# Substitutions in a minibinder against the Rho1 guanine nucleotide exchange factor 2 DH domain

The target is the DH domain of Rho1 guanine nucleotide exchange factor 2 from Schizosaccharomyces pombe.

Target sequence: KRQEIIFEVIYTERDFVRDLEYIRDFWIKPLSTSNVIPENNRQQFIRCVFHNIMQIHAVNSRLSNALNRTQTLQPVVNTIGDLFLDYVPKFEPFIKYGANQAIAKFEFEREKSTNRNFANYVHEVERLRESRKLELNGYLTKPTTRLARYPLLLSGVLKYTDKDNPDTENIPRVIEMIREFLTKLNYE

Starting binder sequence: SNNSSGLSPASQEMNMGKAYLALSKKLQAAREAGDEKAVRGDLKYIKDFTKFLKKEGVLPSEKKMKKMLRVLKKNYGIDDETAQMVMDIYLEVK

Computed backbone of the complex, before any changes:
């Protein structure tokens, strides 16, 4: 039961990184290097819609690689709290990203409604097999939902963690750190 | 996971507040600069954004909008006139 939840953490982190790489490869890079968005507005549009999502990719690809190495080296993964303690302090980009989402969605929809070339681009990209039937707005919400998911997954791991395992001390510290980030997103 | 809705209700309220803060600061800066063209553009942008929120079904209630603008004035340096301009746009759109 503990290992099932740990594997869910690892596999869903891998999926999260893949989704960020999809955004980079099918949206950010092609829009940056084409005339679909006019040059005088191109970089501003990209910054507005995608913001610092590639900062999140940088942090979480390293976390995913560390989790994948642990899985490869161990038939039964013994600890994960230590890896999260190394990476969660680097999660500040999630806060910056989450603050921009309403305006990002607005700018995306406005450009789609007023720029035929962009509307055609969106239609063509969202039909690609690589998009897996999810619209860009669905991908853009994933960082915030991922951040919120970590305490749930880690609490599940902790529930089945033996008293002697370092995760018993480490996981509560990780959860506290993540909840502090989430409080910055949801204060009132 | 299967339960990933985009944003929780509390997160949606935080996002709206931060969005209106950014827009209000831009409008306030344009007003302080005396740039009448920028002011008109910023007001239109705020109106279009507010209409977008209404179309999406996530426009804050009048009570919540008043509370949000009070917080922006008290804690984030938005002046009374800028806040009133934003409120006037909201009332026109709602």
């Amino acid at each position: 039961k503990r290992q099932e939840i740990i594997f869910e953490v690892i596999y869903t982190e891998r999926d999260f990184v893949r989704d960020l790489e999809y955004i980079r490869d099918f949206w950010i890079k092609p829009l940056s290097t084409s005339n679909v968005i006019p040059e005088n507005n191109r970089q501003q549009f990209i910054r507005c819609v995608f913001h610092n999502i590639m900062q999140i990719h940088a942090v979480n690809s390293r976390l995913s690689n560390a989790l994948n190495r642990t899985q490869t080296l161990q038939p039964v993964v013994n600890t994960i709290g230590d890896l999260f303690l190394d990476y969660v302090p680097k999660f500040e980009p999630f806060i910056k990203y989450g603050a921009n989402q309403a305006i990002a969605k607005f700018e995306f929809e406005r450009e789609k409604s007023t720029n035929r070339n962009f509307a055609n681009y969106v239609h063509e990209v969202e039909r690609l097999r690589e998009s897996r039937k999810l619209e860009l707005n669905g991908y853009l919400t994933k960082p915030t939902t991922r951040l919120a998911r970590y305490p749930l997954l880690l609490s599940g791991v902790l529930k089945y963690t033996d008293k002697d395992n370092p995760d018993t001390e480490n996981i509560p510290r990780v959860i506290e750190m993540i909840r502090e980030f989430l409080t910055k997103l949801n204060y009132e | 996971s299967n339960n990933s809705s985009g944003l929780s209700p509390a997160s949606q309220e935080m996002n709206m507040g931060k969005a209106y803060l950014a827009l209000s600061k831009k409008l306030q800066a344009a007003r302080e600069a005396g740039d009448e063209k920028a002011v008109r553009g910023d007001l239109k942008y705020i109106k279009d954004f507010t209409k977008f929120l209404k179309k999406e079904g996530v426009l804050p209630s009048e009570k919540k909008m008043k509370k949000m603008l009070r917080v922006l004035k008290k804690n984030y340096g938005i002046d009374d006139e800028t806040a009133q301009m934003v409120m006037d746009i909201y009332l026109e759109v709602k």

All structures and binding effects described here are computed, and none has been measured.

## Trial 1: Ser11 to Met, Ala22 to Ile, Tyr76 to His

Changing binder Ser11 to Met, Ala22 to Ile and Tyr76 to His is predicted to improve binding, and this variant replaces the start as the incumbent. In helix 1, Met11 gives up serine's hydrogen bonding to target Asn186, while Ile22 reaches target Ala99 and Ile103. His76, in helix 3, gains a hydrogen bond to the backbone of target Tyr187. The new contacts may outweigh the loss, but the pose also shifts and no substitution is isolated.

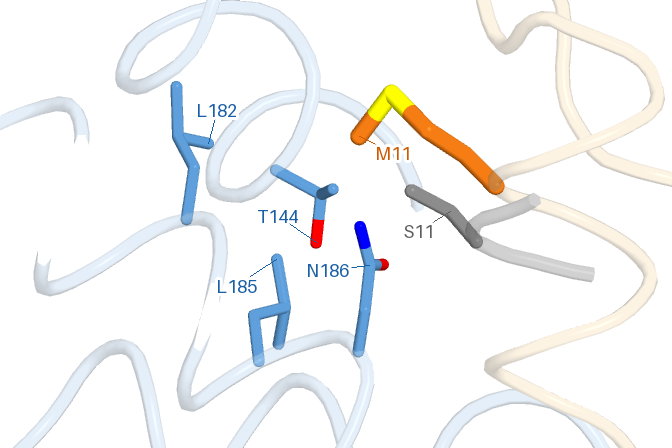
Ser11 to Met near target Thr144 and Asn186, with the old side chain gray, the new one orange and target residues blue. Each close-up shows one of several predicted models, with close polar atoms joined by dashes; some don't hold up in repeat predictions, and the text doesn't count them.

## Trial 2: Ser5 to Thr, Asn15 to Glu, Phe52 to Tyr

With Ser5 to Thr, Asn15 to Glu and Phe52 to Tyr, predicted affinity decreases. Thr5 settles against target Thr141, and Glu15 stays peripheral. In helix 2, Tyr52 keeps target Phe106 and Glu109 but loses Lys105, whose salt bridge to binder Glu56 also disappears. The added hydroxyl may disturb the arrangement around that lysine.

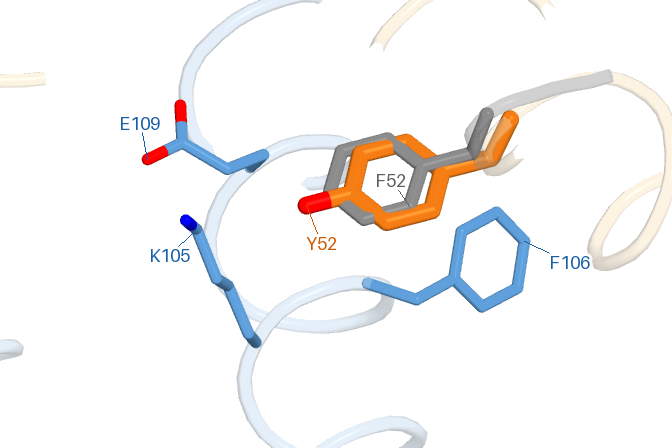
Phe52 to Tyr beside target Lys105, Phe106 and Glu109.

## Trial 3: Leu7 to Val, Ile22 to His, Met68 to Gln

The variant carrying Leu7 to Val, Ile22 to His and Met68 to Gln scores below the incumbent. Val7 still meets target Thr144, but His22 loses target Ala99, and Gln68 drops a faint contact with target Tyr187. More polar side chains probably suit these largely nonpolar surfaces less well.

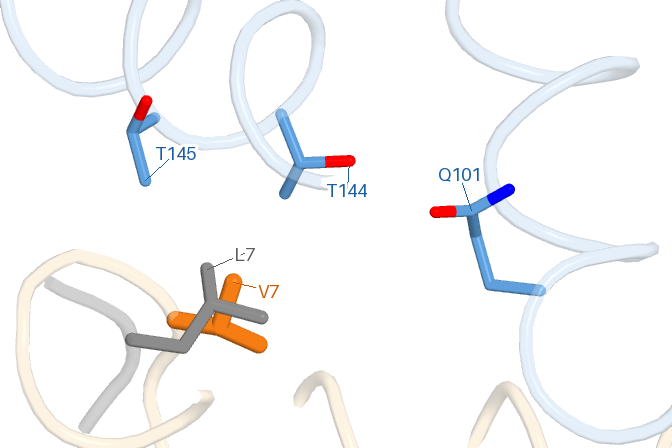
Leu7 to Val with target Gln101, Thr144 and Thr145.

## Trial 4: Phe49 to Val, Phe52 to Leu

After Phe49 to Val and Phe52 to Leu, the modelled interface deteriorates sharply. In the incumbent, these helix 2 rings together cover target Ala102, Ile103, Lys105, Phe106 and Glu109. Smaller aliphatic groups plausibly cannot span that helical face, although the variant cannot be placed reliably enough to assign contacts.

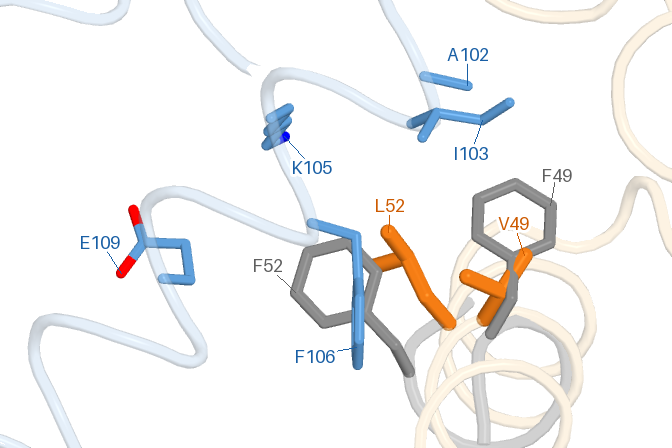
Phe49 to Val and Phe52 to Leu with target Ala102, Ile103, Lys105 and Phe106.

## Trial 5: Lys18 to Gln, Ile22 to Leu, Phe49 to His

Combining Lys18 to Gln, Ile22 to Leu and Phe49 to His is predicted to impair binding severely. The binding mode becomes uncertain, so the new contacts are unknown. A polar ring may be a poor replacement for Phe49 against target Phe106, though the other substitutions, both beside target Ala99 in the incumbent, could contribute.

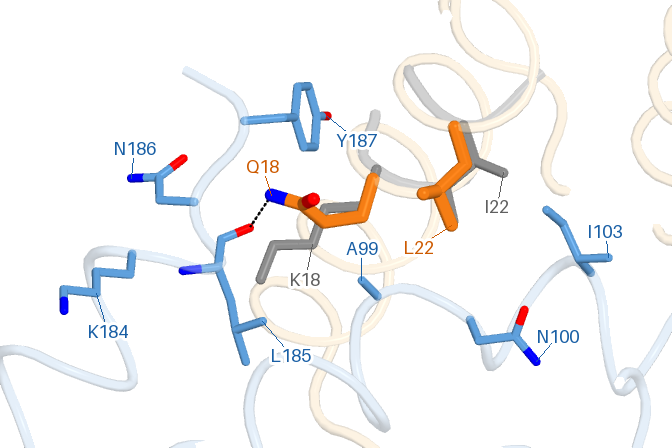
Lys18 to Gln and Ile22 to Leu with target Ala99, Ile103, Leu185 and Tyr187.

## Trial 6: Leu7 to Met, Phe49 to Tyr

Leu7 to Met with Phe49 to Tyr scores below the incumbent. Tyr49 retains target Phe106 but loses Ala102 and Ile103, suggesting that a hydroxyl fits this nonpolar patch poorly. In the binder's N-terminal loop, Met7 leaves target Thr144 and only grazes Gln101 and Thr141.

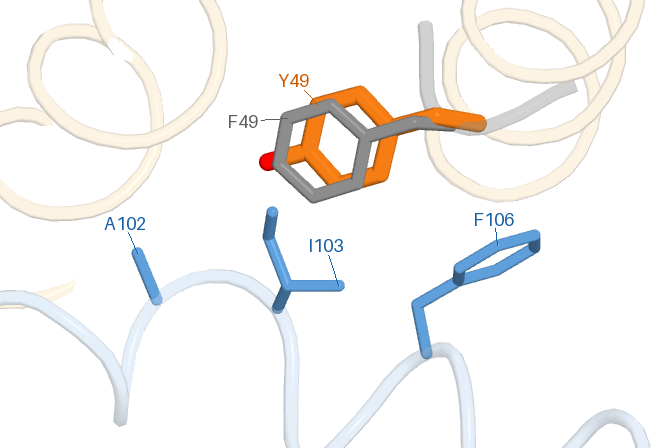
Phe49 to Tyr beside target Ala102, Ile103 and Phe106.

## Trial 7: Asn3 to Pro, Ala19 to Ile

On changing Asn3 to Pro and Ala19 to Ile, predicted affinity decreases greatly. Pro3 makes no lasting contact. Ile19 meets target Ile103 as alanine does, but the pose shifts and binder Lys18 loses target Lys184, Leu185 and Tyr187. The branched side chain may push helix 1 out of position, although an effect of proline cannot be excluded.

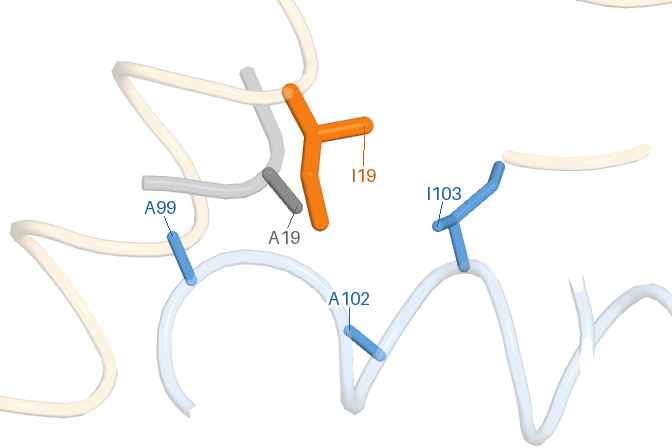
Ala19 to Ile near target Ala99, Ala102 and Ile103.

## Trial 8: Asn2 to Asp, Met16 to Ala

Asn2 to Asp and Met16 to Ala leave predicted affinity essentially unchanged, and the incumbent stays. Binder position 2 has no stable contact in either form, while Ala16 keeps only a trace of methionine's contact with target Ala102. A long side chain at position 16 therefore seems dispensable.

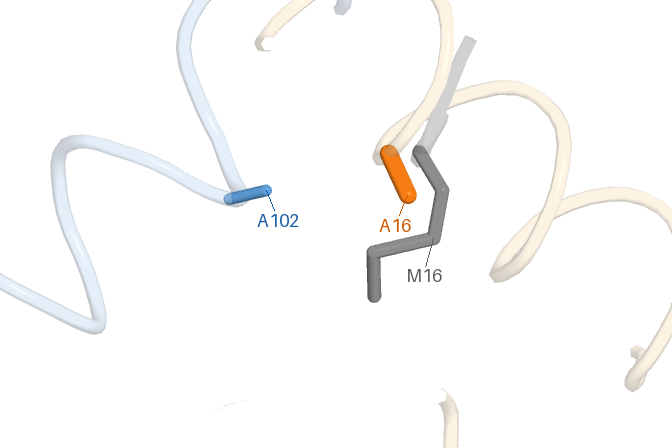
Met16 to Ala beside target Ala102.

## Trial 9: Met16 to Thr, Lys18 to Leu

With Met16 to Thr and Lys18 to Leu, the modelled interface improves, and both are carried forward. Thr16 withdraws from target Ala102. Leu18 forfeits lysine's hydrogen bond to the backbone of target Lys184 but remains against Ala99, Leu185 and Tyr187. Removing a charge from this fairly nonpolar site may lower the cost of shedding water.

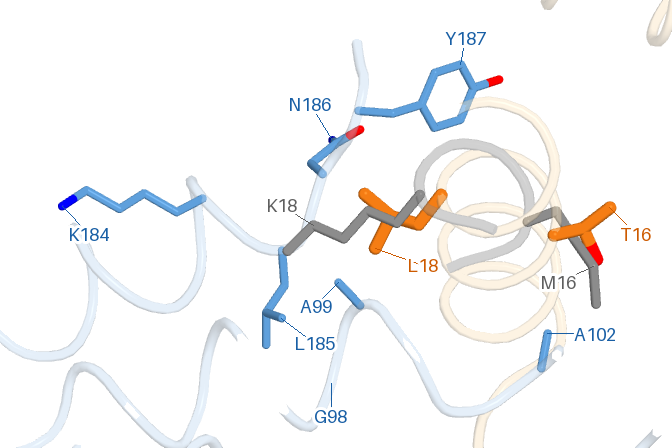
Met16 to Thr and Lys18 to Leu with target Ala99, Ala102, Leu185 and Tyr187.

## Trial 10: Tyr45 to His, Phe49 to Met, His76 to Ile

Together, Tyr45 to His, Phe49 to Met and His76 to Ile score far below the incumbent. No dependable placement emerges. The substitutions replace rings that rest on target Phe106, along with the groups that hydrogen-bond to target Glu107 and the Tyr187 backbone. Any of these changes could account for the decline.

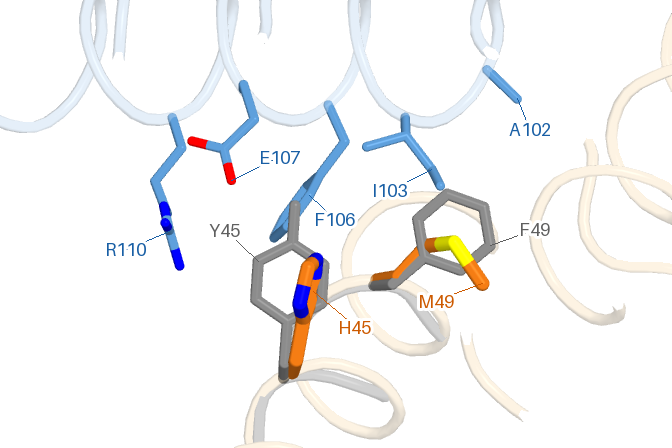
Tyr45 to His and Phe49 to Met, with the variant laid onto the earlier design's pose, near target Phe106 and Glu107.

## Trial 11: Asn2 to Ser, Leu18 to Phe, Leu23 to Ile

The combination of Asn2 to Ser, Leu18 to Phe and Leu23 to Ile scores about level with the incumbent and is not retained. Phe18 keeps leucine's partners and adds target Asn186, Ile23 loosens from target Ile103, and Ser2 merely brushes target Lys105. Position 18 apparently has room for a ring, though gains and losses may cancel.

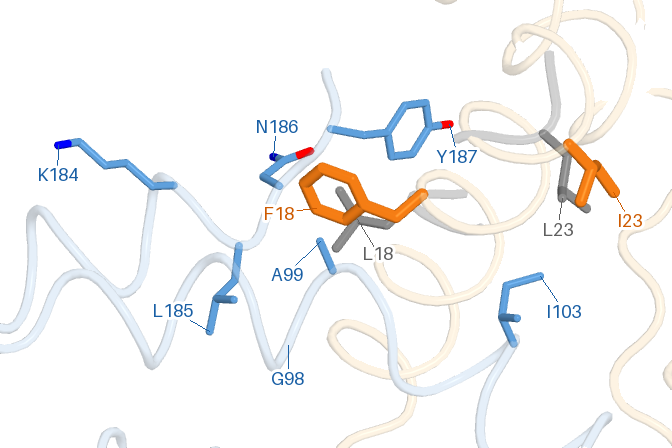
Leu18 to Phe and Leu23 to Ile with target Ala99, Ile103, Asn186 and Tyr187.

## Trial 12: Ile22 to Asp, Phe52 to Gln

Changing Ile22 to Asp and Phe52 to Gln is predicted to impair binding greatly. Asp22 remains against target Ile103, whose hydrocarbon side chain cannot compensate a charge. Gln52 keeps target Phe106 but loses Lys105 and Glu109. Both substitutions probably erode hydrophobic packing, in proportions that cannot be separated.

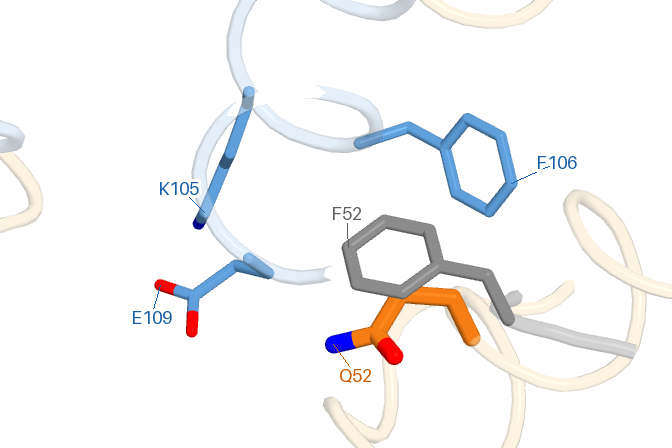
Phe52 to Gln beside target Lys105, Phe106 and Glu109.

## Trial 13: Leu18 to Glu, Leu23 to Val

After Leu18 to Glu and Leu23 to Val, the modelled interface deteriorates markedly. Glu18 holds target Ala99 but loses Leu185 and Tyr187, and the shorter Val23 no longer reaches target Ile103. The pose shifts, and binder Met68 and Val71 part from target Tyr187. A carboxylate at position 18 may be unwelcome among nonpolar groups and backbone carbonyls.

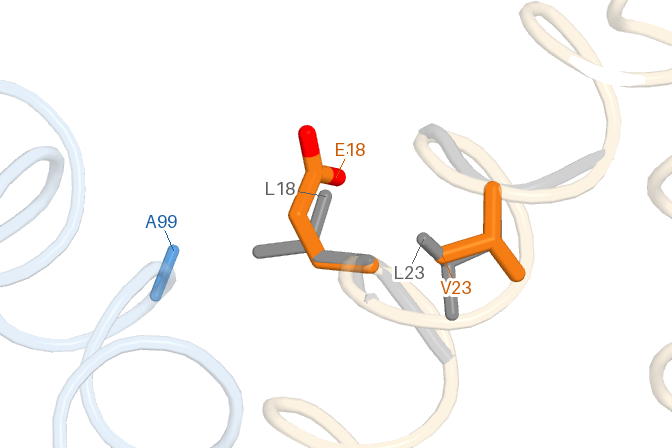
Leu18 to Glu and Leu23 to Val, with the old binder laid onto the new pose and target Ala99 shown.

## Trial 14: Glu13 to Asp, Leu18 to Glu, Val71 to Met

With Glu13 to Asp, Leu18 to Glu and Val71 to Met, predicted affinity decreases steeply. Asp13 stays marginal, Glu18 again loses target Leu185, and Met71 keeps target Tyr187 but not Glu188. The recurrence of Glu18 alongside different substitutions strengthens the case against it without isolating its effect.

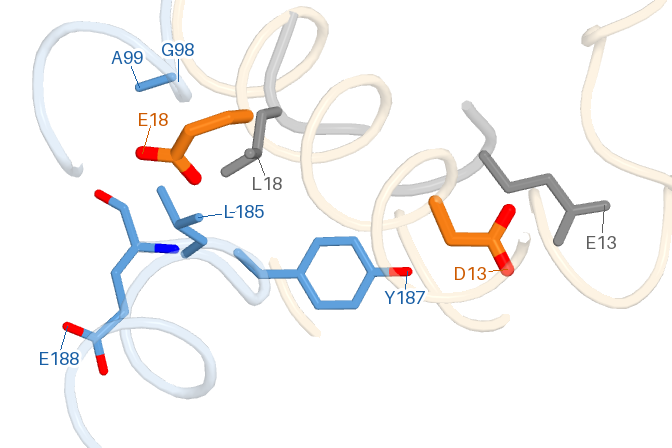
Leu18 to Glu and Glu13 to Asp with target Ala99, Leu185, Tyr187 and Glu188.

## Trial 15: Asn3 to Ser, Leu18 to Asn, Thr50 to Ala

The variant with Asn3 to Ser, Leu18 to Asn and Thr50 to Ala scores above the incumbent and succeeds it. Asn18 stays against target Ala99 and hydrogen-bonds to the backbone of Leu185 and Tyr187. Binder Met14 gains contact with target Leu185, and binder Leu72 with target Tyr187. Positions 3 and 50 make no persistent contact before or after, so a neutral amide satisfying the target's loop backbone is a plausible explanation, though it is not tested alone.

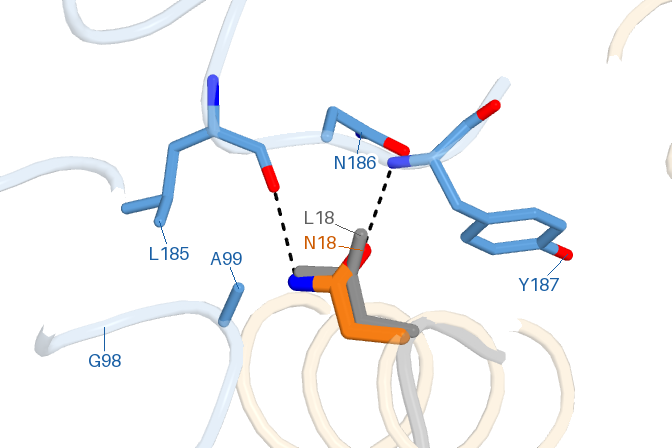
Leu18 to Asn among target Ala99, Leu185, Asn186 and Tyr187.

## Trial 16: Ser4 to Thr, Leu23 to Phe, Phe49 to Leu

Ser4 to Thr, Leu23 to Phe and Phe49 to Leu are together predicted to impair binding severely. The binder adopts a different pose, with Thr4 on target Ala102, Phe23 away from target Ile103, and Leu49 retaining only target Phe106. Extra bulk at position 23, the missing ring at 49, or both may destabilize the earlier arrangement.

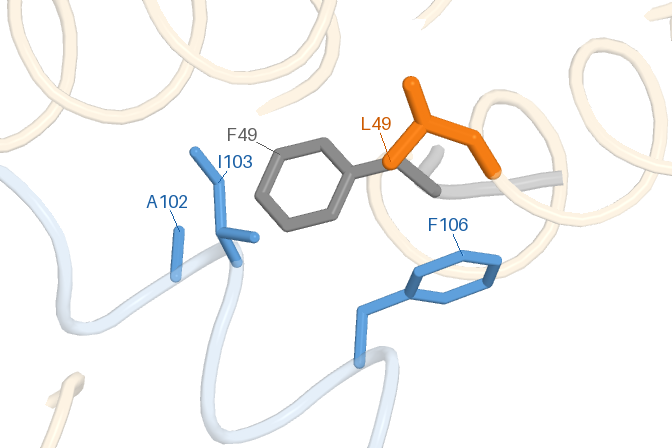
Phe49 to Leu with target Ala102, Ile103 and Phe106.

## Trial 17: Leu23 to Ile, Phe49 to Met, Met68 to Phe

Leu23 to Ile, Phe49 to Met and Met68 to Phe give a variant that scores far below the incumbent. Ile23 only skims target Ile103, and Met49 keeps target Phe106 but loses Ala102. Phe68 maintains contact with target Tyr187, while binder Leu72 loses it. Since Ile23 appears tolerated in trial 11, suspicion falls mainly on positions 49 and 68.

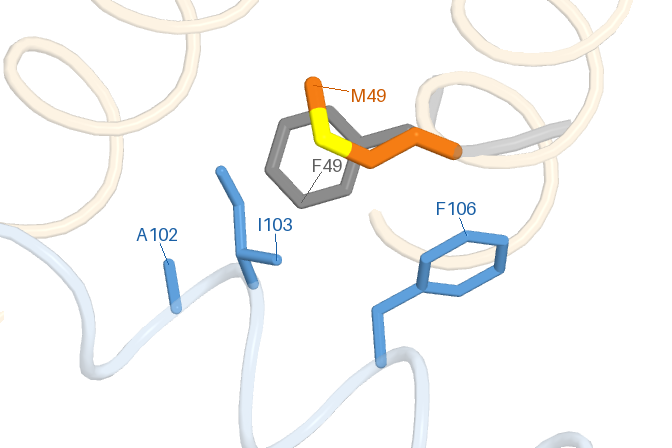
Phe49 to Met beside target Ala102, Ile103 and Phe106.

## The final design and what the predictions favor

The trial 15 variant ranks highest, scoring far above the start with a confidently predicted interface. Its net substitutions are Asn3 to Ser, Ser11 to Met, Met16 to Thr, Lys18 to Asn, Ala22 to Ile, Thr50 to Ala and Tyr76 to His.

Final binder sequence: SNSSSGLSPAMQEMNTGNAYLILSKKLQAAREAGDEKAVRGDLKYIKDFAKFLKKEGVLPSEKKMKKMLRVLKKNHGIDDETAQMVMDIYLEVK

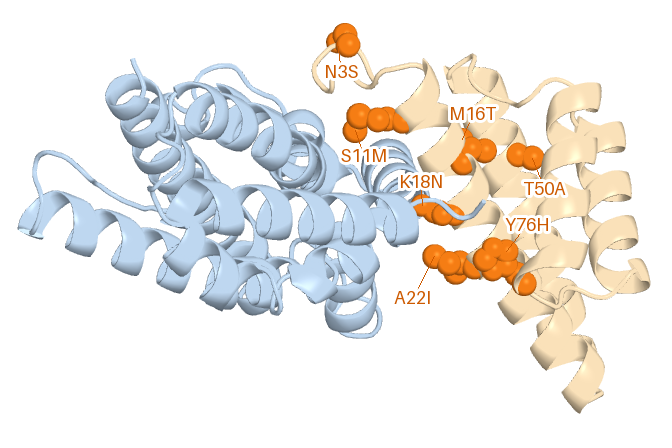
The whole final complex, with the target pale blue, the binder pale orange and side chains that differ from the start as orange spheres.

Because substitutions are tested in groups, preferences at single positions remain inferences. The predictions favor an aromatic face on binder helix 2, with Tyr45, Phe49 and Phe52 gathered around target Phe106. Every variant replacing Phe49 or Phe52 scores lower, and those that use tyrosine suffer least. Polar contacts flank this cluster: binder Tyr45 hydrogen-bonds to target Glu107, and binder Glu56 pairs with target Lys105.

On helix 1, the predictions favor a small Ala19 and aliphatic Ile22 and Leu23 around target Ile103. Binder position 18, between target Ala99 and the Leu185 to Tyr187 loop, does best uncharged: leucine and phenylalanine are accommodated, and the top design uses asparagine to engage the loop backbone. Helix 3 meets target Tyr187 with nonpolar Met68, Val71 and Leu72 and a hydrogen bond from His76, while binder positions 2 and 16 appear permissive. The predictions argue against acidic residues at binder positions 18 and 22, added bulk at 19, a change of size at 23 and, most consistently, loss of the phenyl rings at 49 and 52.